The starting design is a 94-residue minibinder that lays its second and third helices against the enzyme IIB component of a bacterial lichenan-specific phosphotransferase system (PTS). All structures here are computed, and each outcome is a predicted change in binding rather than a measurement.

Target: MKILLVCAGGMSTSLVMKKIRAAFGEDEADWSVNADSVENLEQIIDDYDVVLLGPQIGYKKNQLLEMAKEKNKPLDVINSMDYGMGNGINILKQIKKMINK

Starting design: SRRQLRALRRLLRTFERVERELNRRGGASELVLAHLADYIAGLRHFISDFEARGEVDQEQLRELIDVLYLFFAMHGLLDNPELRRAFREARRAQ

Computed backbone of the complex, before any changes:
């Protein structure tokens, strides 16, 4: 699984990515998490399996969801409480639900 | 509207003031400071888009204000009366 986090700034995204990676077990041994800006999303989305928006740009979800659906890429906003607390375990659970439909 | 834009600019200035105070005092976690910087950047981008278009989607504005409010609430930062006034003004202008 290749996971993309989309952000406005990037300062907290590095810390949140560390928390998600720390939650990886043996089942996620070949998974990766990368971050990029919303401006690059359409160009790079094909390189990823699942897309998560930071809550600070969550208001763009409906705008981006149509493009993501056309490309068959799950897209949703990270739960605001989990993001704010850096709860990598819960964010990983959210990611797994998004890909397991 | 101009009233909404003024309220958002006040909110942004208040966020920036809170950020400076937290950095000056120390003691705030790395995660809180990093989130605050990113929420400031997000609000600034929203205001810039509002200024360029001359209008704003009211549901997007409400969602952004609610996300910002939740951040300050979860980290115990709403004890600041200037911040509470700024949020009240931004919500009332909707």
């Amino acid at each position: 699984m290749k996971i993309l986090l989309v952000c406005a700034g990037g300062m907290s995204t590095s810390l949140v990515m560390k928390k998600i990676r720390a939650a990886f077990g043996e089942d996620e041994a070949d998974w990766s998490v990368n971050a990029d800006s919303v401006e690059n999303l359409e160009q790079i989305i094909d390189d990823y399996d699942v897309v998560l928006l930071g809550p600070q740009i969550g208001y763009k979800k409906n705008q981006l969801l149509e493009m993501a659906k056309e490309k068959n890429k799950p897209l949703d906003v990270i739960n605001s409480m989990d993001y704010g607390m850096g709860n990598g375990i819960n964010i990983l659970k959210q990611i797994k639900k998004m890909i397991n439909k | 509207s101009r009233r909404q834009l003024r309220a958002l600019r006040r909110l942004l200035r208040t966020f920036e003031r809170v950020e400076r105070e937290l950095n000056r005092r120390g003691g705030a976690s790395e995660l809180v400071l990093a989130h605050l910087a990113d929420y400031i950047a997000g609000l600034r981008h929203f205001i810039s888009d509002f200024e360029a278009r001359g209008e704003v989607d009211q549901e997007q504005l409400r969602e952004l204000i609610d996300v910002l409010y939740l951040f300050f609430a979860m980290h115990g930062l709403l004890d600041n009366p200037e911040l509470r006034r700024a949020f009240r003004e931004a919500r009332r202008a909707q």

On binder helix 2, D38 hydrogen-bonds to the backbone of target G10, M11 and S12 and to the S12 side chain, while H35 bonds to target S12, Y83 and G84. Binder F46, with Q60 and L64 on helix 3, packs against target Y59. This sequence is the first working design, and each mutant is built from and compared with the working design of the moment.

Q: Do E30→Q and Q60→F together affect how the binder binds?

A: They seem to: predicted binding weakens sharply. On the target, E30 rests against L15 and Q60 against Y59. The mutant has no reliable bound structure, so neither the lost charge nor the added ring can be singled out.

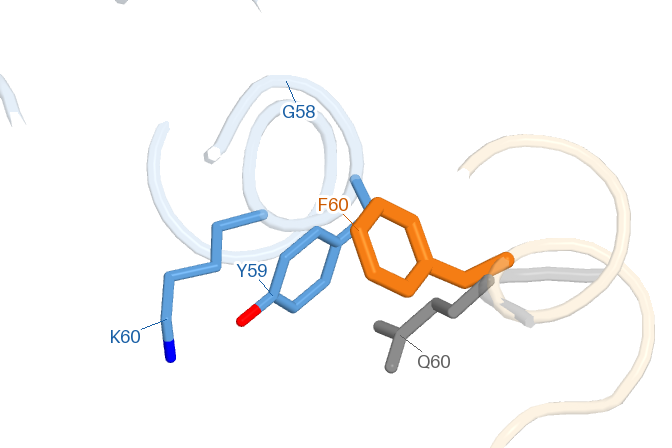
Q60→F near target G58, Y59 and K60, overlaid on the earlier pose, with the old side chain gray, the new one orange and the target's residues blue. The close-ups each come from a single predicted structure, whose polar contacts are dashed; some don't hold up in repeat predictions, and the text doesn't count them.

Q: Is H45→N with L70→E beneficial, detrimental or neutral?

A: Neutral, by prediction. Both original residues only graze the target. E70 gains a hydrogen bond to target S80, N45 makes no lasting contact, and binder D38 loses its bond to the target G10 backbone. These changes may offset one another, and neither mutation is kept.

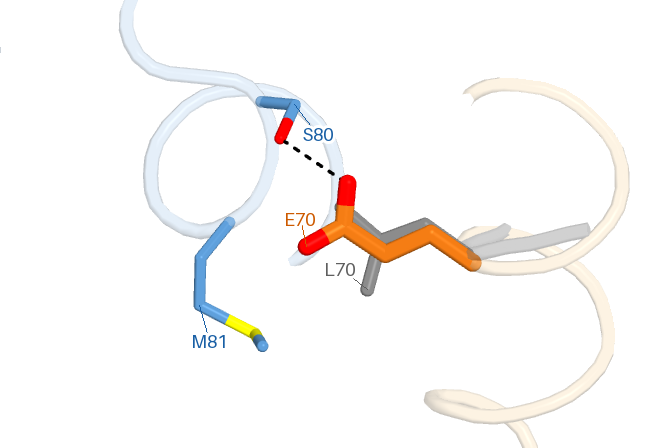
L70→E beside target S80 and M81.

Q: Is E63→K a neutral change as far as binding goes?

A: Yes, it is predicted to be neutral. On helix 3, E63 skims target G58 and Y59, and the lysine merely brushes target N62. Charge seems to matter little at this fringe, and E63 stays.

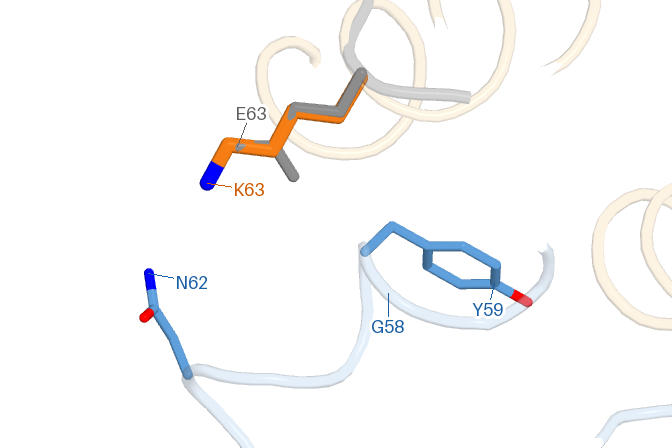
E63→K with target G58, Y59 and N62.

Q: Does E63→F leave affinity intact?

A: No, predicted affinity drops. The light contact with target G58 and Y59 gives way to an uncertain placement of the binder. Since lysine is tolerated, the position may suit a flexible, polar chain better than a rigid ring.

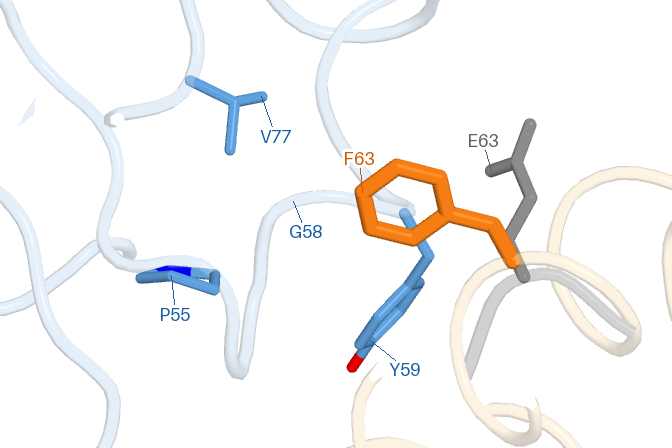
E63→F with target P55, G58, Y59 and V77.

Q: Does L64→E show enhanced affinity over the working design?

A: No, modelled affinity is diminished. L64 on helix 3 packs against target Y59, and the mutant finds no dependable fit. A carboxylate is probably a poor substitute for a hydrophobic side chain against that ring.

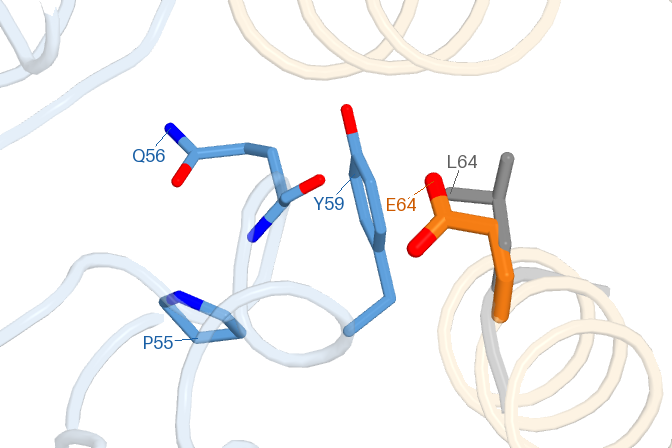
L64→E near target P55, Q56 and Y59.

Q: Quick check on D38→N with M74→G: gain, loss or wash?

A: A large predicted loss, with no convincing complex. Asparagine removes the charge that D38 presents to the backbone of target G10 to S12, and glycine removes the side chain lying on target M81 and G84. Either could be responsible.

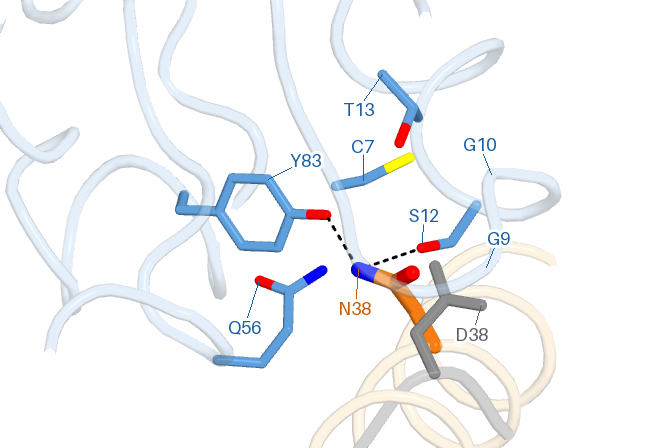
D38→N among target C7, G9, G10, S12, T13, Q56 and Y83.

Q: Do D38→S and H75→L affect binding?

A: Apparently so: computed binding weakens greatly, and the pose is unresolved. Serine is shorter than aspartate and uncharged, and leucine cannot reproduce the H75 hydrogen bond to the target G84 backbone. The two effects cannot be separated.

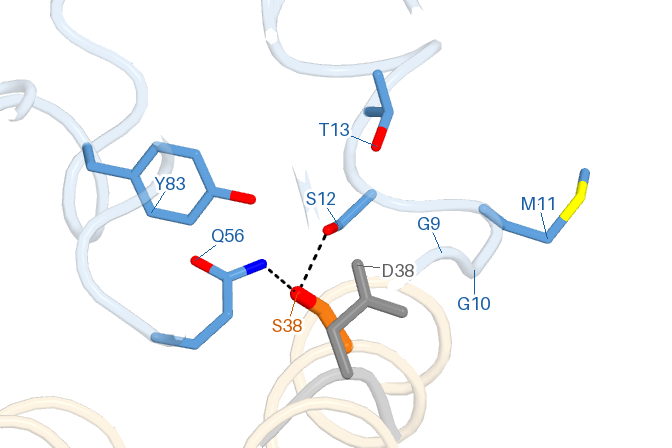
D38→S beside target G9 through T13, Q56 and Y83.

Q: Which label fits E30→L, D38→K and Y39→R together: beneficial, detrimental or neutral?

A: Detrimental, and strongly so in the prediction. The original residues meet target L15, the G9 to S12 stretch and Q56, respectively, whereas the mutant has no trustworthy pose. Backbone NH groups favor an anion, which makes lysine at 38 a plausible culprit, though it is not tested alone.

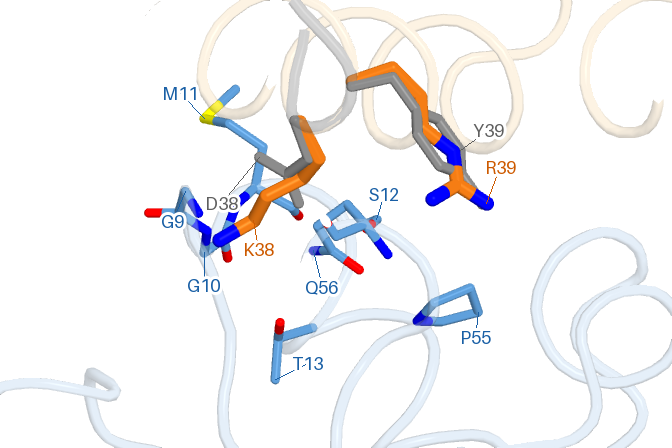
D38→K and Y39→R overlaid on the earlier pose, with target G9 through T13, P55 and Q56.

Q: Is H35→T neutral for binding?

A: No, it is predicted to be beneficial. The smaller threonine gives up the histidine's hydrogen bonds to target S12, Y83 and G84 and simply packs on Y83. Binder D38 now bonds to Y83 and binder Y39 packs against it, while binder H45 bonds to target E39. Some packing by binder A34 and D38 is lost. Less bulk may let helix 2 settle more favorably, and H35→T joins the working design.

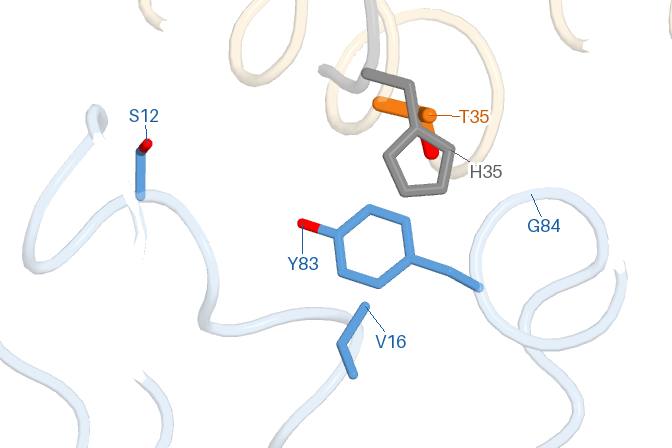
H35→T with target S12, V16, Y83 and G84.

Q: Do D38→Q and A41→L leave affinity intact?

A: No, affinity is expected to drop. Residue 38 exchanges hydrogen bonds to target S12 and Y83 for one to Q56, and L41 only grazes target A8 and G9. Binder L31 gains contact with target G86, but binder H45 loses its bond to target E39. Leaving S12 may be the main cost.

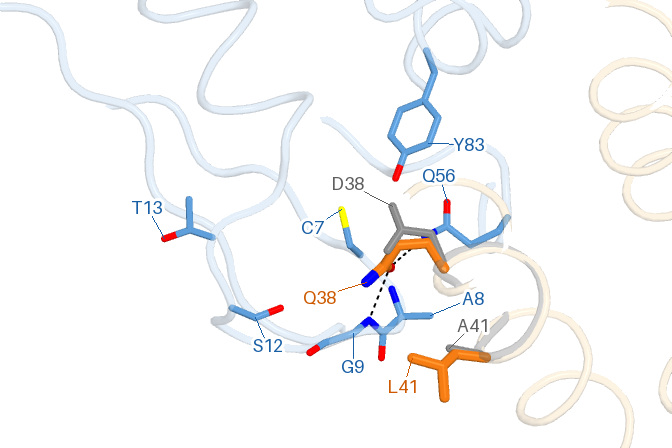
D38→Q and A41→L with target C7, A8, G9, S12, T13, Q56 and Y83.

Q: Does F46→H enhance affinity over the working design?

A: No, predicted affinity is greatly diminished. F46 on helix 2 packs against target Y59, and with histidine no credible complex emerges. As with L64→E, this suggests that Y59 prefers nonpolar partners at these positions.

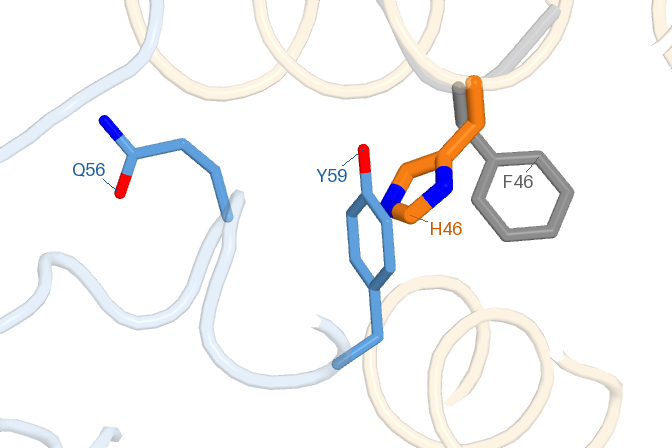
F46→H overlaid on the earlier pose, near target Q56 and Y59.

Q: Q60→D, E63→T and M74→Q: gain, loss or wash?

A: A heavy computed loss, without a reliable pose. Q60 packs on target Y59 and bonds to its backbone, E63 grazes it, and M74 covers target M81, G84 and M85. Shortening two side chains beside Y59 could be costly, but no single mutation can be blamed.

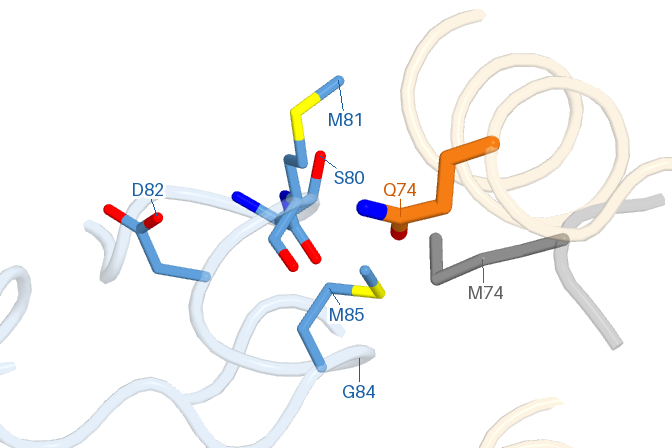
M74→Q beside target S80, M81, D82, G84 and M85.

Q: Do E30→N, D49→S and L70→M affect binding?

A: They seem to: modelled binding is much weaker, and the binder's placement is uncertain. E30 packs on target L15, D49 forms a salt bridge with target K60, and L70 skims target S80 and M81. Serine cannot keep that charge pair, which is one possible cause.

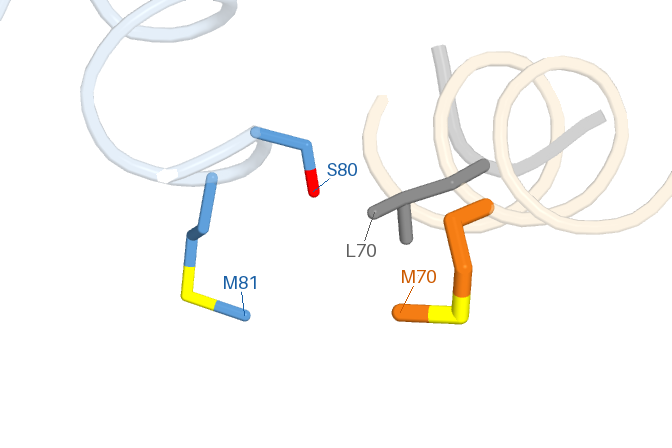
L70→M near target S80 and M81.

Q: Are A41→K, G42→S and M74→Q together beneficial, detrimental or neutral?

A: Beneficial, by prediction. Positions 41 and 42 on helix 2 previously made only glancing contact. Now K41 bonds to the backbone of target G9, and S42 to that of target Q56. Q74 keeps the methionine's packing and adds a bond to the target M81 backbone. Binder A34 regains target M11 and S12, though binder D38 and Y39 let go of target Y83.

Polar groups that satisfy exposed backbone may explain the gain. M74→Q also appears in an earlier losing mutant, so its own worth is unclear. All three are carried forward.

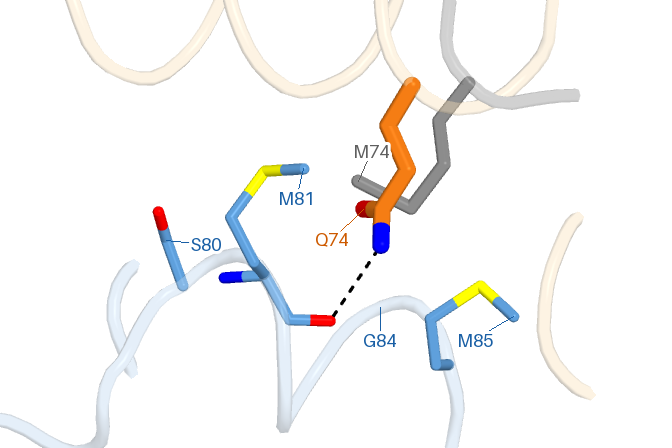
M74→Q with target S80, M81, G84 and M85.

Q: Is S42→E with V67→S a neutral change?

A: No, it is expected to be beneficial. The longer glutamate gives up the serine's backbone bond but packs along target Q56, I57 and Y59 and hydrogen-bonds to Y59. On helix 3, S67 turns a faint contact into a bond with the target P55 backbone. Binder L31 gains packing on target S12, V16 and G84, while binder Q74 loses its backbone bond and some packing. Both new residues plausibly help, and both enter the working design.

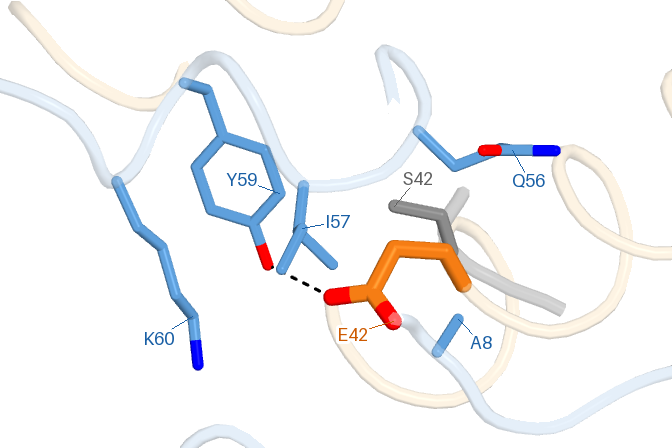
S42→E with target A8, Q56, I57, Y59 and K60.

Q: Do E42→G and E63→Y leave affinity intact?

A: No, predicted affinity drops steeply. Glycine loses the glutamate's packing and hydrogen bond, barely reaching target Y59. Y63 packs on target G58 and Y59, but binder L31 loses some packing and binder T35 loses a backbone bond to target Q56. The emptied site at 42 and the ring at 63 may both contribute.

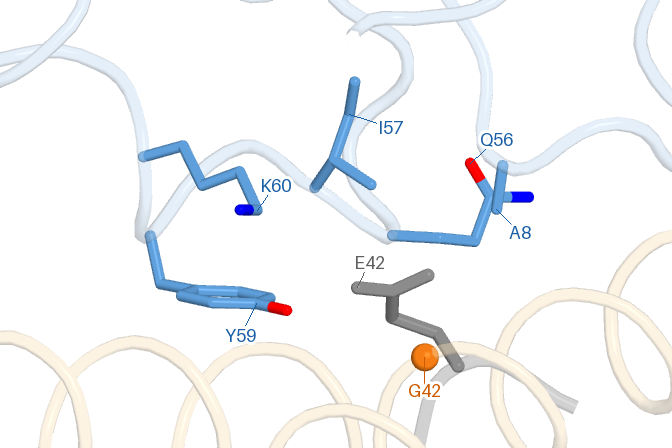
E42→G with target A8, Q56, I57, Y59 and K60.

Q: Does the mutant with A34→L, E63→F and L70→M show enhanced affinity?

A: No, computed affinity is diminished. The new residues meet the same target partners as the old: M11 and S12 for 34, Y59 for 63 and, faintly, S80 for 70. Binder E30 loses target L15, and binder T35 loses its bond to target Q56. The extra bulk may nudge the helices away, consistent with the result for E63→F alone.

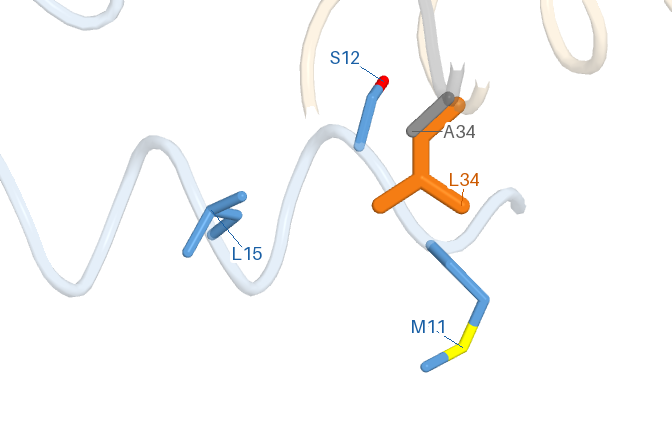
A34→L beside target M11, S12 and L15.

The best design overall carries H35→T, A41→K, G42→E, V67→S and M74→Q. It is predicted to bind far better than the start, with a confidently modelled interface.

Final design: SRRQLRALRRLLRTFERVERELNRRGGASELVLATLADYIKELRHFISDFEARGEVDQEQLRELIDSLYLFFAQHGLLDNPELRRAFREARRAQ

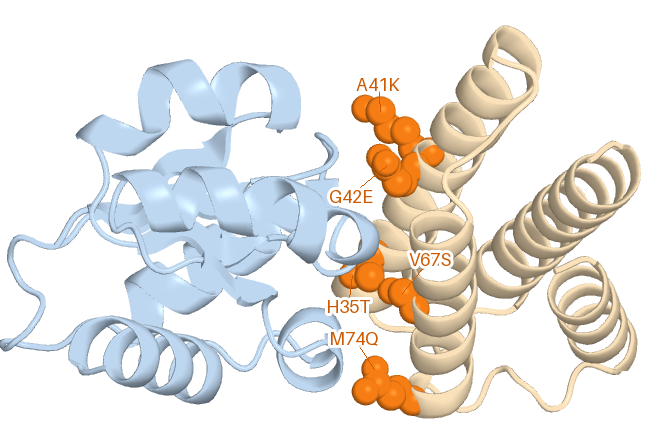
The final complex, with the target pale blue, the binder pale orange and side chains that differ from the start as orange spheres.

Against this target, the predictions favor hydrophobic F46 and L64 on target Y59, and a small threonine at binder position 35 against target Y83. They favor keeping D38 at target G10 to S12, since every mutant replacing it fares worse, although always with other mutations present. They also favor polar side chains that reach hydrogen-bond partners: K41 to target G9, E42 to target Y59 and S67 to target P55, each gained in combination.

The clearest things to avoid are histidine at binder position 46, glutamate at 64 and an aromatic ring at 63. Stripping the side chain from 42 and replacing E30 or Q60 also look risky, though that evidence comes only from combined mutations.